# An Antibody Fv Against a Winged Helix-Turn-Helix Regulator

The site on this archaeal winged helix-turn-helix transcriptional regulator posed a problem of mixed chemistry. Acidic and basic side chains lay among leucines on a largely helical surface, so a binder had to accommodate both charges alongside nonpolar patches. All complexes were modelled, and the binding outcomes drawn from them were predictions rather than measurements.

Target sequence: MKEGVLRRNKGDHIPREDVKELMLQILRKGTKHQNALARELEISPNSLREIASELVGANKIKREKIGGIVLYSLKHET

Starting Fv: VH: QVQLQQPGAELVKPGASVKLSCKASGYTSTAPEIHWVKQRPGHGLEWIGEIIPYLGRTNYNEKIQKKATLTADKSSSTAFMQLSSLTSEDSAVYYCARWTEAKGMAVWGAGTTVTVSS VL: DILLTQSPAILSVSPGERVSFSCRASQSVNNNLHWYQQRTNGSPRLLIKYATTLQSGIPSRFSGSGSGTDFTLSINSVESEDIANYYCQQLISLPITFGSGTKLEIK

Here is the predicted structure of the unmutated complex.
Amino acid sequence: MKEGVLRRNKGDHIPREDVKELMLQILRKGTKHQNALARELEISPNSLREIASELVGANKIKREKIGGIVLYSLKHET
Amino acid sequence: QVQLQQPGAELVKPGASVKLSCKASGYTSTAPEIHWVKQRPGHGLEWIGEIIPYLGRTNYNEKIQKKATLTADKSSSTAFMQLSSLTSEDSAVYYCARWTEAKGMAVWGAGTTVTVSS
Amino acid sequence: DILLTQSPAILSVSPGERVSFSCRASQSVNNNLHWYQQRTNGSPRLLIKYATTLQSGIPSRFSGSGSGTDFTLSINSVESEDIANYYCQQLISLPITFGSGTKLEIK
Repeated sequence: MKEGVLRRNKGDHIPREDVKELMLQILRKGTKHQNALARELEISPNSLREIASELVGANKIKREKIGGIVLYSLKHET
Repeated sequence: QVQLQQPGAELVKPGASVKLSCKASGYTSTAPEIHWVKQRPGHGLEWIGEIIPYLGRTNYNEKIQKKATLTADKSSSTAFMQLSSLTSEDSAVYYCARWTEAKGMAVWGAGTTVTVSS
Repeated sequence: DILLTQSPAILSVSPGERVSFSCRASQSVNNNLHWYQQRTNGSPRLLIKYATTLQSGIPSRFSGSGSGTDFTLSINSVESEDIANYYCQQLISLPITFGSGTKLEIK
């Protein structure tokens, strides 16, 4: 069951697809630092990186590293 | 299929408060945003605010006098809007709408007509 | 705040005509511009999402175009059931805003 869900910092669980939706919702409103995303979603940095990598691979978001800071932004359809 | 259920009408007196409900049925994930929209008779649509029930995060329209407090009960898949200190200017239809990235704002409640009358 | 200006306020056309609704944003919203129909006594109905994407279940006579600041909703052959108010909406920044609407009348 753990493959379909993530453990949150508060000990409850969230479906991975819901985390993807929430991440897209947050990024629609602006570019975010990796740490800010993890805090807003209340998940571990490792879980965030996993989900973000899936969305980057699916061409839904863009990952950039600027000055040692990892940023994510929504990719627009063309 | 997701549906949003709202009570049809609320009659309230000036100065009172009312708590409007918006119950999701069907697939009931709490990750989607729930938006609240006011429409006075003969007027357009005015965004009141949003809540992400999963996070408990709210955002309000800062350009209008704050009358609304948004809450959610995740276990019942119900979002609430409390309107306080009601005046005749608050008589309107209040819609809730569900937004997701994939579907946009495709799901709307039928609206609750609030009538403020002495 | 992003102001959405819709023009004209009223469109009056005959059945079968092509009509276009204009929405102009005060600053770029990229493609985050959505179109709604609202019939008398009805809830808003999503027609077009993300400027150009037809919502599932909406007739193909509806289409959307534009990006950035200038957007158009079109009906290529108006039917009597299209009598309604039409609104644009942006979701790129808070507060979320709607245009003032365009009323479609059928002669």

Binder residues are marked VH or VL and numbered sequentially along each chain. Each mutant was made from, and compared with, the incumbent, the best design up to that point.

## VH CDR1 and CDR2

VH Y54->D was predicted to be harmful. The tyrosine had lain against target R8, I14 and L22, and the mutant could not be placed reliably. A short carboxylate, though complementary to arginine, probably could not replace the ring's broad surface.

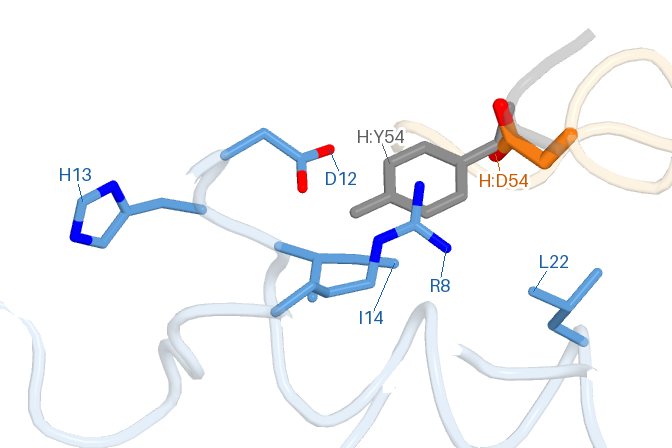
VH Y54->D near target R8, I14 and L22, with the old side chain gray, the new one orange and target residues blue. Dashes in these pictures mark polar contacts in a single prediction; the discussion ignores those that don't recur across predictions.

With VH A31->F, the modelled interaction got weaker. Alanine had fitted against target D18 and L22 while its backbone hydrogen-bonded to Q25. No dependable complex emerged, suggesting too little room for a phenyl ring.

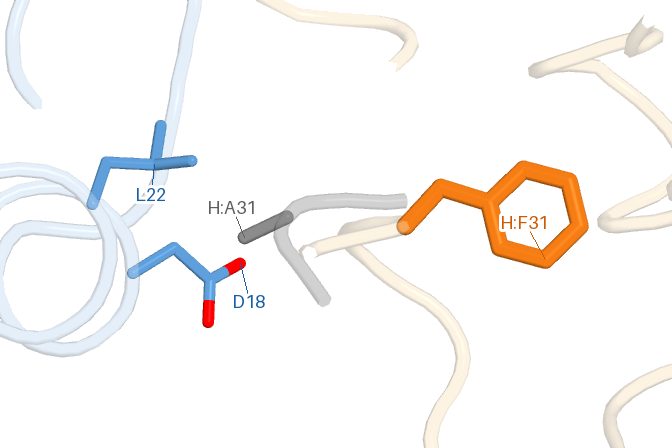
VH A31->F beside target D18 and L22.

VH R57->F was predicted to bind worse. Arginine had formed a salt bridge with target E40, and the mutant's placement was uncertain. A rigid, nonpolar ring may have suited this charged spot poorly.

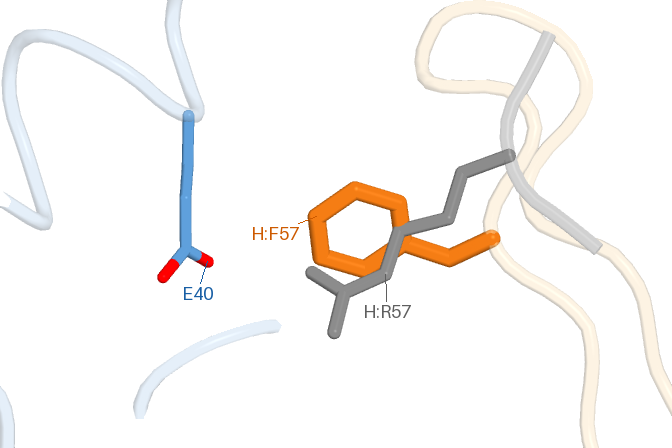
VH R57->F near target E40.

VH Y27->D + VH R57->W + VL Y50->D also weakened the modelled interaction. An aromatic ring again replaced the partner of target E40, and an acid replaced VH Y27, which had grazed the acidic target D18. VL Y50 had made no lasting contact. No reliable pose remained, and the swaps' effects could not be separated.

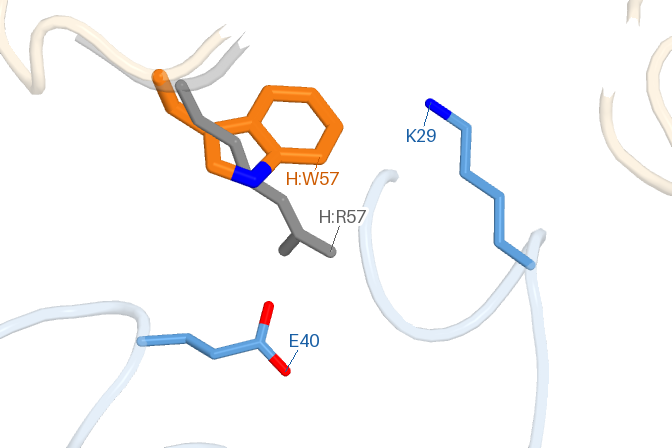
VH R57->W, overlaid on the earlier pose, with target K29 and E40.

## Polar contacts across VH and VL

VL N32->E was predicted to be harmless but no help. A glancing contact with target R28 became a salt bridge, whose benefit may have been offset by the cost of stripping water from the charges.

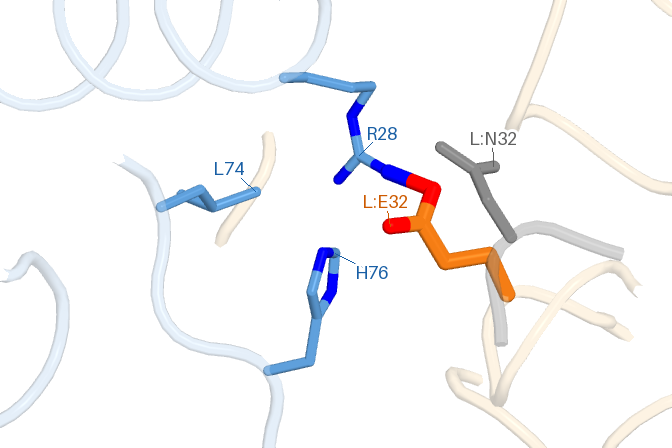
VL N32->E with target R28, L74 and H76.

VH S29->N left predicted binding about level. Serine's hydrogen bond to target D18 gave way to packing against the same residue, apparently an even trade. The incumbent stayed.

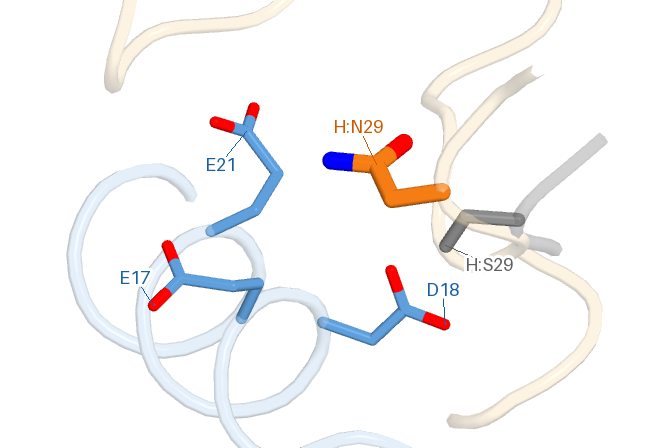
VH S29->N near target E17, D18 and E21, with the old binder overlaid on the new pose.

The mutant VH E50->Q + VH I52->F + VL I92->L was predicted to bind worse. It neutralized the salt-bridge partner of target K29, added bulk near target L22 and Q25, and reshaped a side chain that had brushed target R28. Without a trustworthy complex, no single cause could be identified.

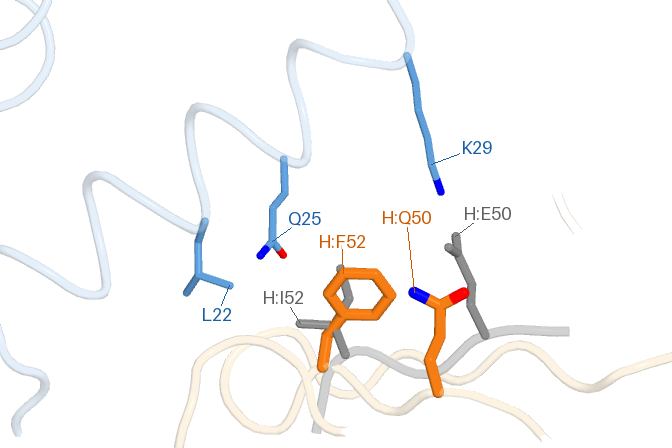
VH I52->F + VH E50->Q with target L22, Q25 and K29.

Predicted binding fell with VH E50->F + VH E101->R + VL Y50->Q. The two glutamates had paired with target K29 and R28 respectively, while VL Y50 had lacked a stable contact. The mutant's pose was unresolved; placing arginine near target R28 plausibly brought repulsion, though that swap was not tested alone.

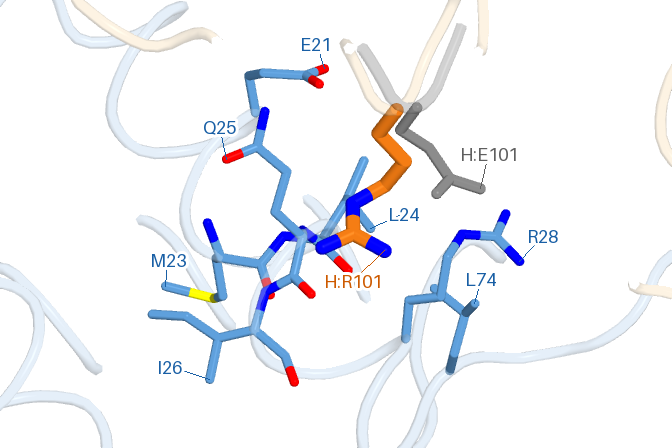
VH E101->R, overlaid on the earlier pose, with target E21, L24 and R28.

## VH CDR3 and the surrounding loops

VH A102->Y was predicted to be helpful and became the incumbent. Alanine had only skimmed target E21. Tyrosine spread across target E17, K20, E21, L24 and L55, and its backbone hydrogen-bonded to E21. The ring probably paid off by covering the leucines and the carbon stems of the charged residues.

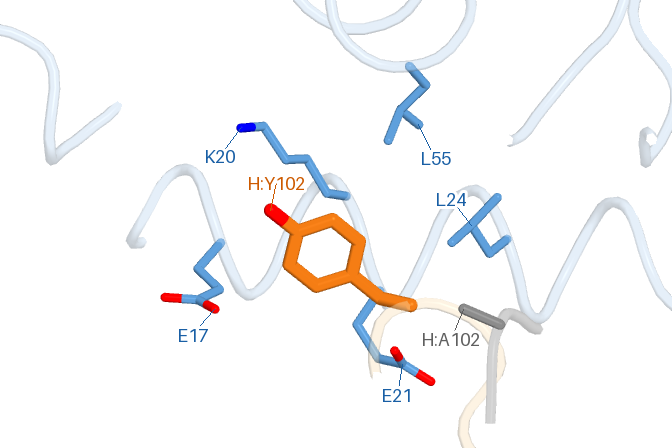
VH A102->Y with target E17, K20, E21, L24 and L55, the old binder overlaid on the new pose.

The modelled interaction got much weaker with VH E33->L + VH Y102->K + VL L91->M. VH E33 had rested on target Q25 and, in this incumbent, paired with target R28, which VL L91 touched lightly. No credible pose was found. Losing both that charge and the ring over the target's leucines was a likely cause.

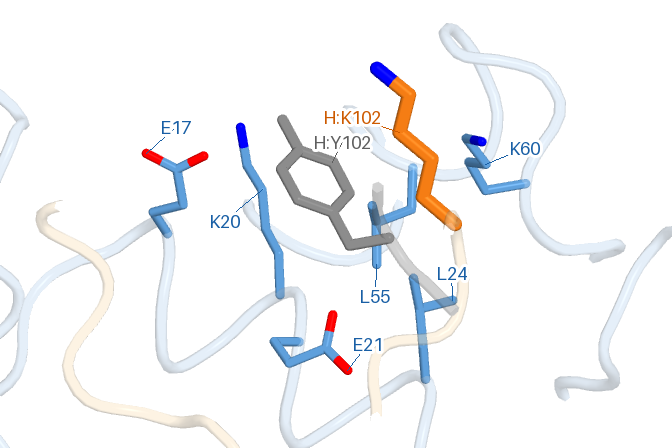
VH Y102->K, overlaid on the earlier pose, with target E21, L24 and L55.

VH Y54->L + VH W99->H + VL Y50->N was predicted to bind far worse. VH Y54 had covered target I14, D18 and L22, with a backbone hydrogen bond to R8. VH W99 by then only grazed target E21 and Q25, and VL Y50 had no regular partner. All three side chains shrank, and the mutant could not be positioned with confidence.

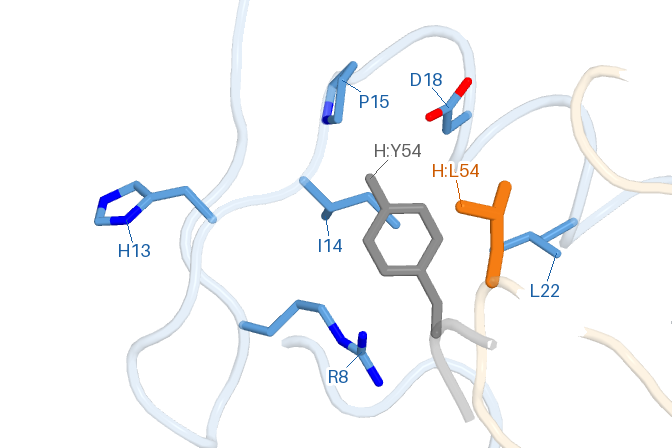
VH Y54->L with target R8, I14, D18 and L22.

Alone, VL Y50->N was predicted to be harmless, and the incumbent was kept. Neither side chain held a lasting contact, which pointed to one or both VH swaps as the source of the preceding loss.

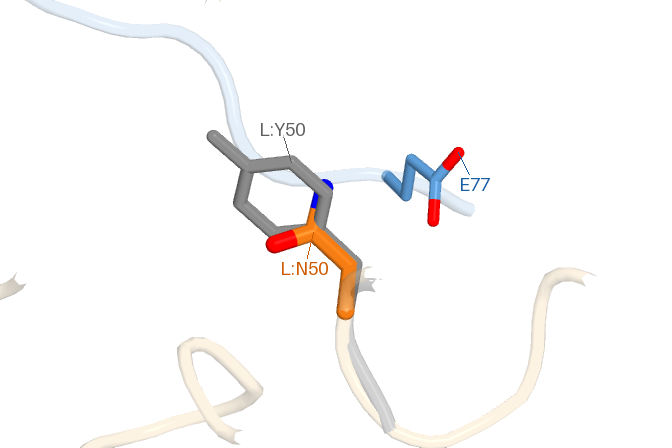
VL Y50->N near target E77, with the old binder overlaid on the new pose.

VH R98->K + VH W99->Q + VH E101->W was predicted to be harmful. The first two positions had made little or no contact, whereas VH E101 had lain on target L24 with its backbone bonded to E21. The complex became uncertain, perhaps because three changes disturbed the loop presenting VH Y102.

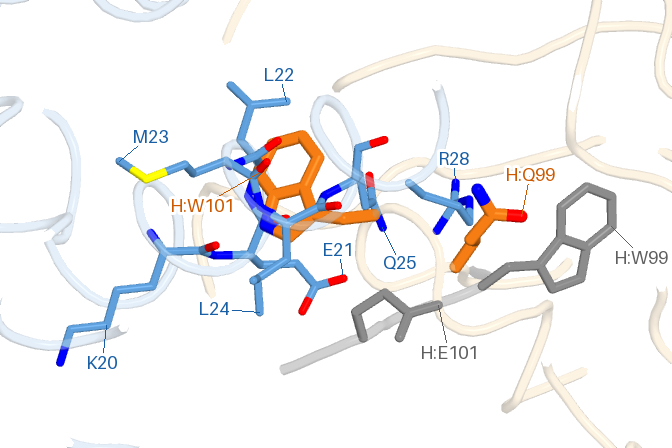
VH E101->W + VH W99->Q, overlaid on the earlier pose, with target E21, L24, Q25 and R28.

## The rim and the VH CDR1 helix contact

With VH M105->T + VL N30->G + VL I96->V, the modelled interaction got stronger, and all three swaps were carried forward. None of these positions held a persistent contact in either the incumbent or the mutant, so direct contacts did not explain the gain. Elsewhere, VH A31 settled onto target D18, E21 and L22, VH P32 left D18 and L22, and VH Y54 lost its backbone bond to target R8. Smaller side chains may have let the loops reseat.

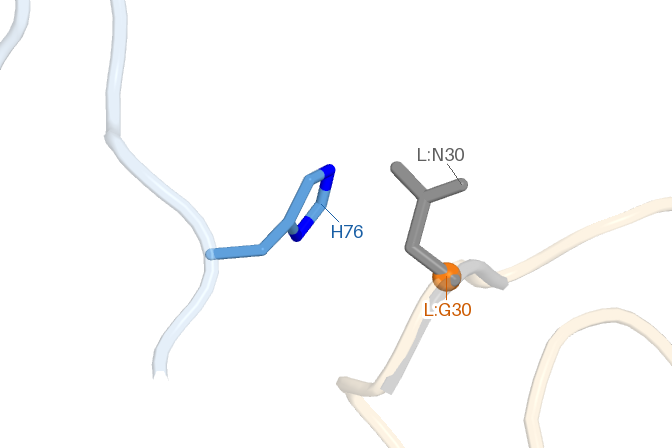
VL N30->G near target H76, with the old binder overlaid on the new pose.

VH S29->M + VH R57->K + VH K103->Y was predicted to bind better and became the incumbent. Methionine exchanged serine's hydrogen bond to target D18 for packing along E17, D18 and E21, and the backbones of VH T30 and A31 now bonded to D18. VH Y54 gained a hydrogen bond to the backbone of target H13 but lost contacts with R8 and L22.

There were apparent costs: VH K57 gave up target E40 and sat near the like-charged K29, which lost its salt bridge to VH E50. VH Y103 found no stable partner. The closer fit of VH CDR1 may have outweighed these, though no swap could be credited individually.

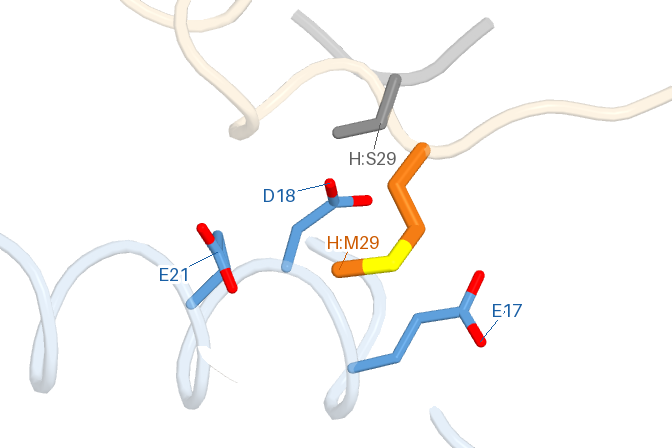
VH S29->M against target E17, D18 and E21.

VL Y50->Q was predicted to be very harmful. In this incumbent the tyrosine rested on target H76, whereas glutamine merely brushed target K60. The pose shifted, VH M29 left target D18 and E21, and VH T30 lost its bond to D18. Since asparagine had been tolerated earlier, the ring may have mattered only once it reached the target.

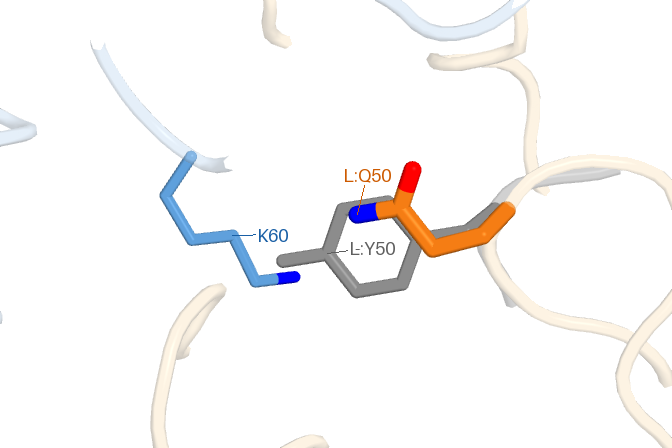
VL Y50->Q near target K60, with the old binder overlaid on the new pose.

The mutant VH P32->I + VH E33->V + VH I52->S was predicted to bind far worse. Isoleucine lost proline's contact with target E21, valine kept target Q25 but could not pair with R28, and serine only grazed target L22. The binder moved, breaking the backbone bonds from VH T30 and A31 to target D18. Proline's rigidity and glutamate's charge may both have held the loop in place.

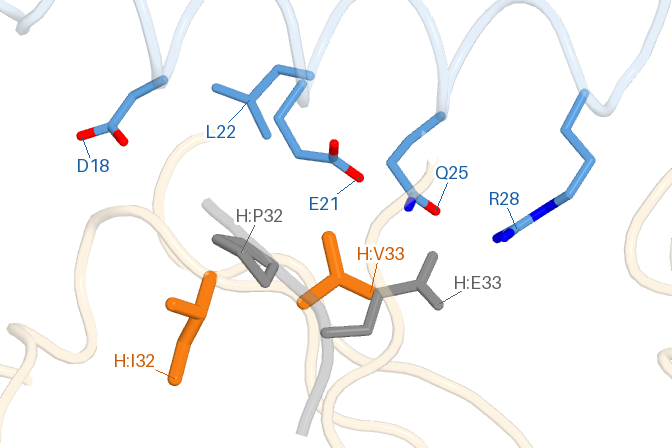
VH E33->V + VH P32->I with target D18, E21, Q25 and R28.

## What the site favored

The best design carried VH S29->M + VH R57->K + VH A102->Y + VH K103->Y + VH M105->T + VL N30->G + VL I96->V, and was predicted to bind far better than the start, with a confidently modelled interface.

Final Fv: VH: QVQLQQPGAELVKPGASVKLSCKASGYTMTAPEIHWVKQRPGHGLEWIGEIIPYLGKTNYNEKIQKKATLTADKSSSTAFMQLSSLTSEDSAVYYCARWTEYYGTAVWGAGTTVTVSS VL: DILLTQSPAILSVSPGERVSFSCRASQSVGNNLHWYQQRTNGSPRLLIKYATTLQSGIPSRFSGSGSGTDFTLSINSVESEDIANYYCQQLISLPVTFGSGTKLEIK

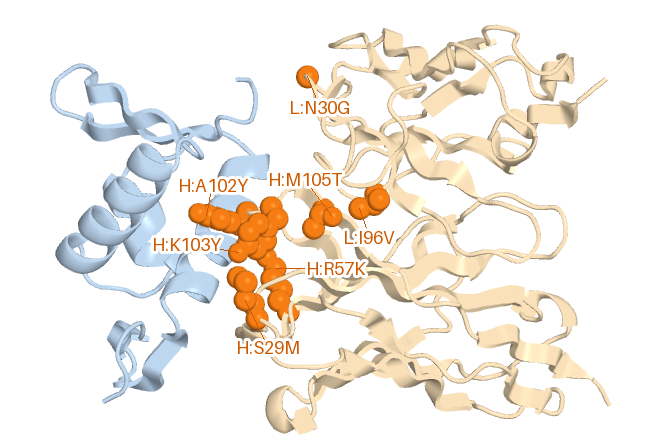
The final complex, with the target pale blue, the binder pale orange and side chains differing from the start as orange spheres.

The predictions favored a close fit along the target helix from E17 to R28. A small VH A31 lay against it, and the backbone of VH CDR1 bonded to target D18 and Q25. Flexible VH M29 and rigid VH P32 flanked that contact, though neither was isolated as a cause. Tyrosines served best among the residues tried at VH 102, over target L24 and L55; at VH 54, on target I14; and, in the final pose, at VL 50, on target H76. Acidic VH E33 and E101 paired with target R28, and every mutant replacing either fared worse, always alongside other swaps.

The predictions argued against bulk at VH 31, aromatic rings at VH 57 and shrinking the engaged tyrosines. Salt bridges alone were a poor guide: adding one from VL 32 brought no predicted gain, and those to target K29 and E40 were lost in a mutant predicted to bind better.